# Minibinder variants against the IFB-1 LTD domain

The binder covered the N-terminal strand and adjoining loop of the LTD domain of IFB-1, an intermediate filament protein from Caenorhabditis elegans. This surface offered backbone hydrogen bonds, mostly polar side chains and a phenylalanine ring.

Target sequence: TKTTFQRSAKGNVTISECDPNGKFIKLENSHRNKDENVGEHKIRRKLDGRREIVYSIPANVVIKPGKNLTIYARDQGGINNPPESLVFDGENTWGIGANVVTSLVNKDGEERATHTQKT

Starting design: MSPEEQREYRNALKETLREVNKEIKEADEEDRKRLKKARKRIKRQIKAPEITEKSFKEIMKIAKEAGSFYSFEFEFQDN

All structures and outcomes here came from computation, not laboratory measurement.

Binder residues 69 to 79, mostly a strand, ran antiparallel to target residues Thr1 to Gly11. The odd-numbered positions made the backbone hydrogen bonds, while binder Tyr70, Phe72, Phe74 and Phe76 lay against the intervening target residues. From the binder's first helix, Glu5 and Glu19 formed salt bridges with target Lys2 and Lys10, respectively.

## Trial 1: positions 71 and 79

Changing serine 71 to arginine and asparagine 79 to lysine gave a far poorer predicted binder than the start. Ser71 and Asn79 had paired with target Ala9 and Thr1 at opposite ends of the strand. The variant could not be placed reliably, so contacts offered no explanation, though added positive charge may have suited this basic stretch poorly.

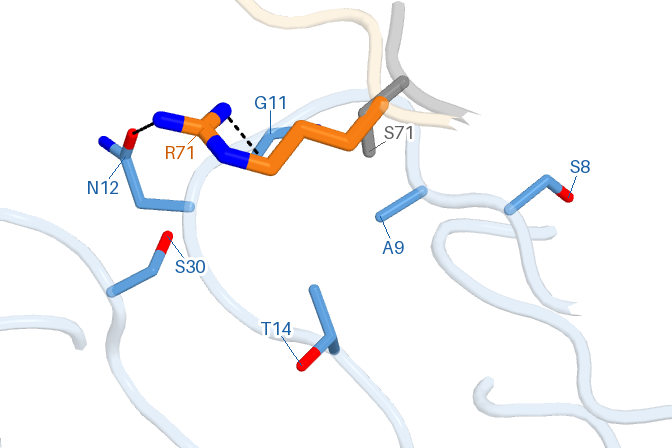
Serine 71 (gray) to arginine (orange), with target Ser8, Ala9, Gly11 and neighbors in blue. Dashes in these pictures mark polar contacts in a single prediction; the description keeps to bonds found in a majority of the models.

## Trial 2: positions 8 and 72

With glutamate 8 to isoleucine and phenylalanine 72 to histidine, the design was predicted to bind far better and became the running best. Glu8 had hydrogen-bonded to target Gln6, which Ile8 only grazed. His72 now bonded to Gln6 and kept the phenylalanine's contact with target Ser8. A polar ring plausibly suited these polar partners, although the trial did not separate the edits.

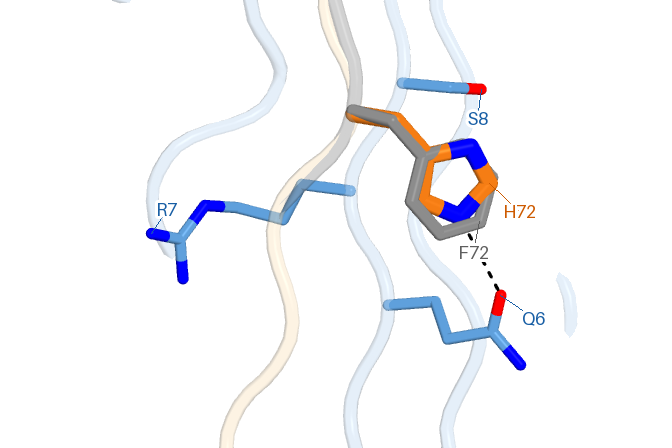
Phenylalanine 72 to histidine, with target Gln6, Arg7 and Ser8.

## Trial 3: positions 74 and 75

Phenylalanine 74 to lysine and glutamate 75 to leucine were expected to make a much weaker binder and were dropped. In mid-strand, Phe74 had rested on target Gln6, and Glu75 had paired with target Phe5. No dependable complex emerged, so any harm from replacing a hydrophobic ring with a charge remained conjecture.

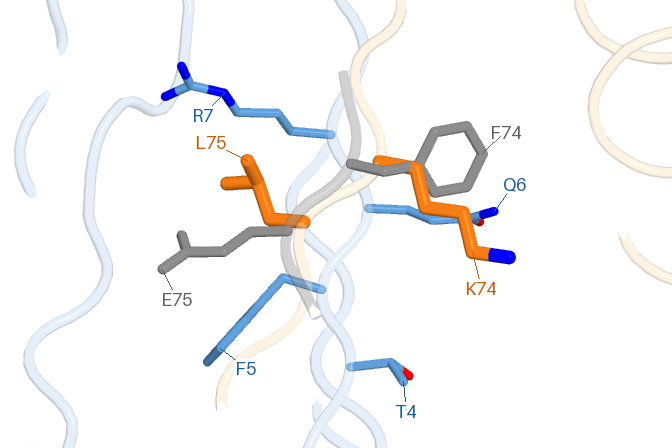
Phenylalanine 74 to lysine and glutamate 75 to leucine, with target Thr4 through Arg7.

## Trial 4: positions 53 and 69

Glutamate 53 to proline and phenylalanine 69 to glycine yielded a slightly better predicted binder, and both were carried forward. Position 53, in the third helix, had no lasting target contact either way. Gly69 kept the loop's backbone hydrogen bond to target Gly11, suggesting that the ring was dispensable. The contacts did not explain the small gain.

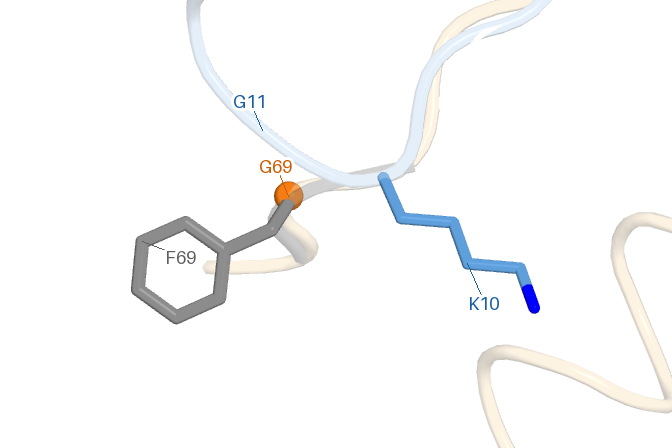
Phenylalanine 69 to glycine, with target Lys10 and Gly11.

## Trial 5: positions 32 and 77

After arginine 32 to lysine and glutamine 77 to tyrosine, predicted binding was about the same, and the running best stood. Neither residue at 32, in the second helix, consistently reached the target. Tyr77 did what glutamine had done, pairing with target Thr3 and leaning on target Phe5.

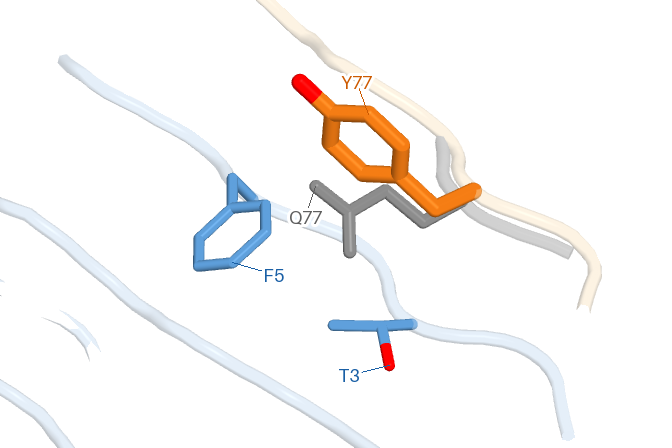
Glutamine 77 to tyrosine, with target Thr3 and Phe5.

## Trial 6: positions 8 and 71

The variant with isoleucine 8 to glutamine and serine 71 to histidine was predicted to bind far worse and was set aside. Gln8 gained a hydrogen bond to target Gln6, and His71 stayed paired with target Ala9, but binder Glu5 lost its salt bridge to target Lys2. Together with trial 1, this hinted that bulk at 71 was unwelcome.

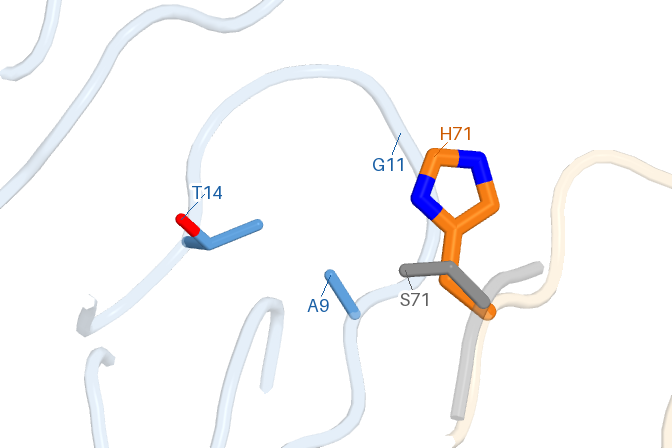
Serine 71 to histidine, with target Ala9, Gly11 and Thr14.

## Trial 7: positions 19 and 76

Glutamate 19 to phenylalanine and phenylalanine 76 to histidine made a much poorer predicted binder, and neither was kept. Phe19 lay against target Lys10, as glutamate did in the running best, but could not offset its charge. His76 retained contact with target Lys2 and Thr4 and added a hydrogen bond to the latter. Losing either the acid or the hydrophobic ring may have outweighed that bond.

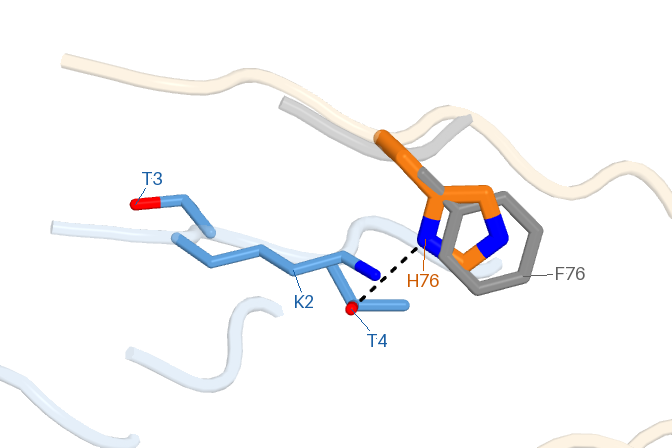
Phenylalanine 76 to histidine, with target Lys2, Thr3 and Thr4.

## Trial 8: positions 70 and 77

A far weaker binder was expected from tyrosine 70 to leucine and glutamine 77 to asparagine, so the running best remained. In the loop, Leu70 met target Lys10 where tyrosine had covered target Ser8. Asn77 still paired with target Thr3 but lost target Phe5, perhaps for lack of reach. Binder His72 also lost its hydrogen bond to target Gln6. Any of these could have contributed.

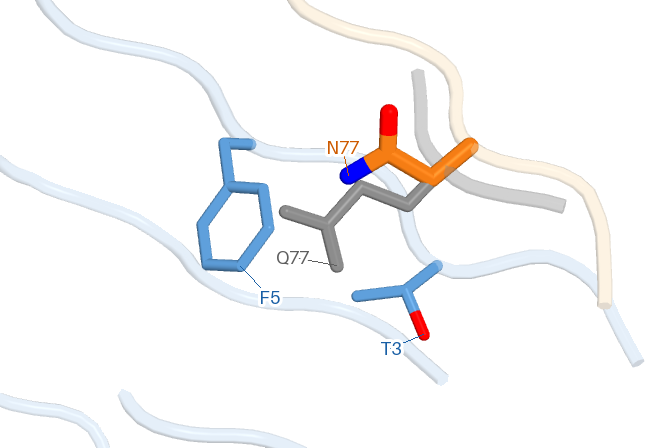
Glutamine 77 to asparagine, with target Thr3 and Phe5.

## Trial 9: positions 71 and 72

With serine 71 to arginine and histidine 72 to leucine, the design was predicted to bind much worse and was discarded. Arg71 kept the backbone bond to target Ala9 and also pressed against it. Leu72 touched target Gln6 and Ser8, but its side chain could not hydrogen-bond. Both a crowded position 71 and the missing bond were plausible causes.

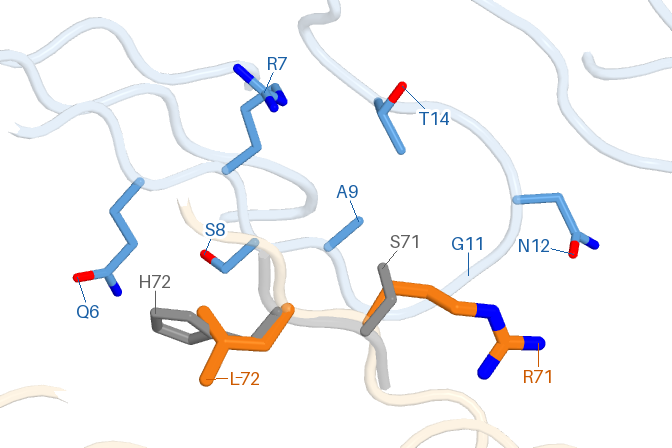
Serine 71 to arginine and histidine 72 to leucine, with target Gln6, Ser8, Ala9 and neighbors.

## Trial 10: positions 8 and 75

Isoleucine 8 to tyrosine and glutamate 75 to histidine left predicted binding essentially level and were not adopted. Tyr8 reached target Thr4 and Lys118, where isoleucine had only brushed target Gln6. His75 preserved both pairing and packing with target Phe5. Both positions appeared tolerant, unless opposing effects cancelled.

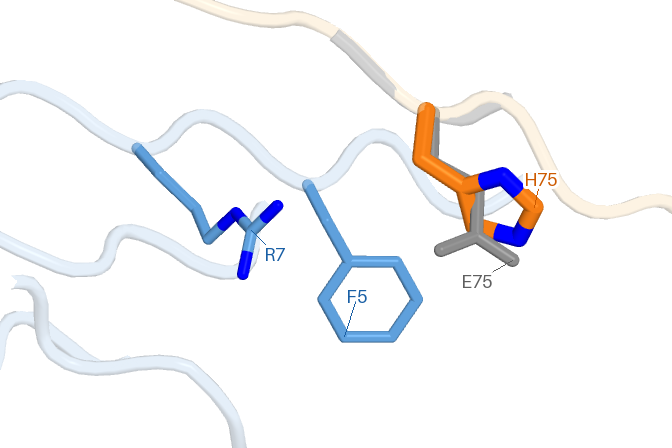
Glutamate 75 to histidine, with target Phe5 and Arg7.

## Trial 11: positions 19 and 70

Changing glutamate 19 to tryptophan and tyrosine 70 to tryptophan produced a far poorer predicted binder, which was dropped. Glu19 had lain against target Lys10, and Tyr70 against target Ser8. The new arrangement was too uncertain to interpret, though two bulky rings may have crowded this end of the interface.

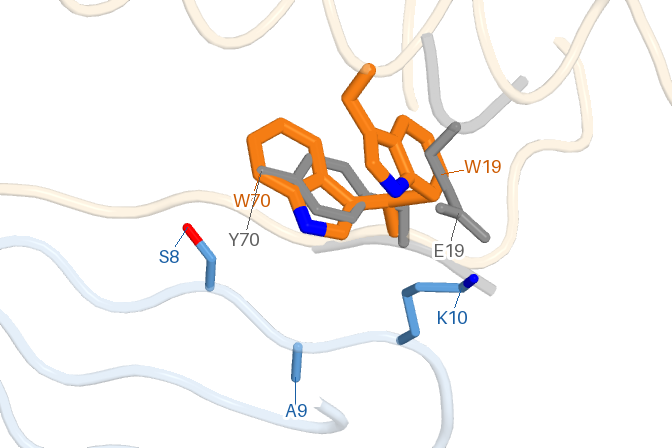
Glutamate 19 and tyrosine 70, each to tryptophan, with target Ser8, Ala9 and Lys10.

## Trial 12: positions 61 and 74

The design carrying lysine 61 to arginine and phenylalanine 74 to isoleucine was expected to be a stronger binder and became the running best. Position 61, in the third helix, made no persistent target contact before or after. Ile74 rested on target Gln6 as phenylalanine had, leaving the gain unexplained by contacts. Beta-branched isoleucine favors strands and may have steadied this one.

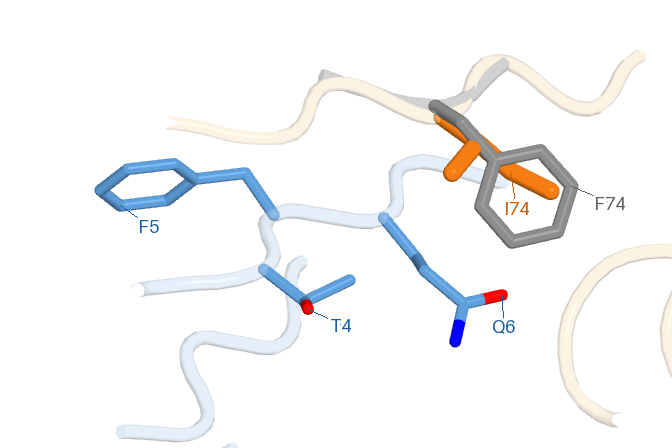
Phenylalanine 74 to isoleucine, with target Thr4, Phe5 and Gln6.

## Trial 13: positions 77 and 79

Glutamine 77 to lysine and asparagine 79 to histidine gave a comparable predicted binder, leaving the running best in place. Lys77 maintained the contacts with target Thr3 and Phe5, while His79 added packing and a hydrogen bond at target Thr1. Binder Glu19 lost the salt bridge to target Lys10 seen in the running best, possibly offsetting those gains.

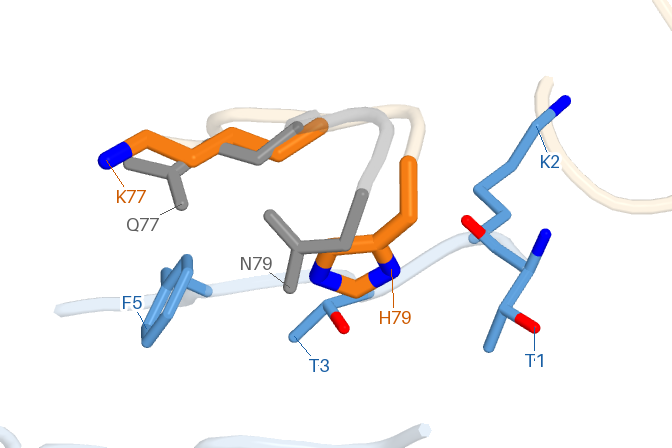
Glutamine 77 to lysine and asparagine 79 to histidine, with target Thr1, Lys2, Thr3 and Phe5.

## Trial 14: positions 72 and 77

With histidine 72 to phenylalanine and glutamine 77 to tyrosine, the variant was predicted to bind worse and was not kept. Phe72 touched target Gln6 without a hydrogen bond, Tyr77 leaned on target Thr3 instead of Phe5, and the salt bridges to target Lys2 and Lys10 disappeared. Because Tyr77 had been tolerated in trial 5, losing histidine seemed the likelier cause.

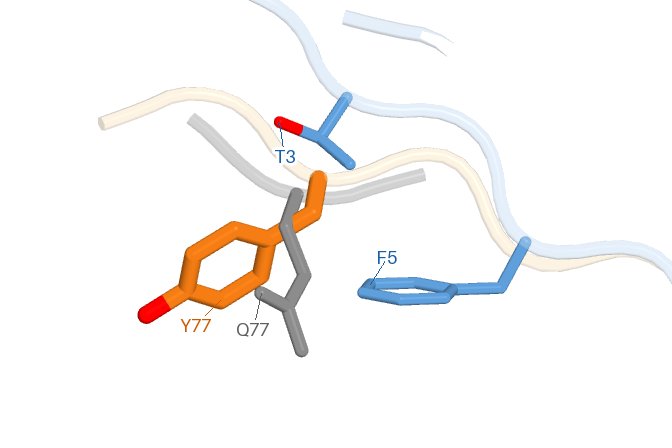
Glutamine 77 to tyrosine, with target Thr3 and Phe5.

## Trial 15: positions 8 and 74

Isoleucine 8 to leucine and isoleucine 74 to leucine resulted in a poorer predicted binder, and both were dropped. Ile8 had by now settled against target Thr4, which Leu8 only skimmed. Leu74 still met target Gln6, but binder Glu19 lost its salt bridge to target Lys10. Looser packing at 8 or lower strand preference at 74 may have mattered.

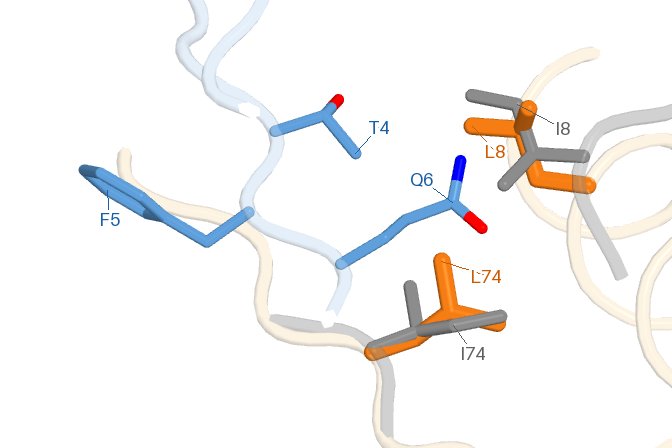
Isoleucines 8 and 74, each to leucine, with target Thr4, Phe5 and Gln6.

## The overall best and what the target wants

The trial 12 design finished best and was predicted to bind far better than the start. It carried Ile8, Pro53, Arg61, Gly69, His72 and Ile74, and its interface was modelled with confidence.

Final design: MSPEEQRIYRNALKETLREVNKEIKEADEEDRKRLKKARKRIKRQIKAPEITPKSFKEIMRIAKEAGSGYSHEIEFQDN

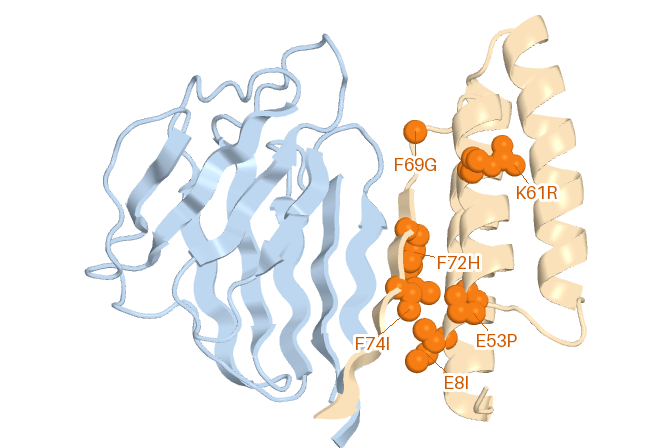
The final complex, with the target pale blue, the binder pale orange and side chains that differ from the start as orange spheres.

The predictions favored backbone pairing from binder positions 69 to 79 along target Gly11 to Thr1. On one face, they favored histidine at 72 to hydrogen-bond with target Gln6, isoleucine at 74, and tyrosine at 70 and phenylalanine at 76 against target Ser8 and Thr4. On the other, they favored a small serine at 71 and enough length at 77 to reach target Phe5. Binder Glu73, salt-bridged to target Arg7, was never varied. In the first helix, the preferred designs had acids facing target Lys2 and Lys10, with isoleucine at 8, where tyrosine also seemed acceptable.

The predictions argued against bulk at 71, aromatics at 19, leucine or tryptophan at 70, nonpolar residues at 72, lysine at 74, histidine at 76 and asparagine at 77. Since every trial paired two edits, these single-position preferences remained inferences.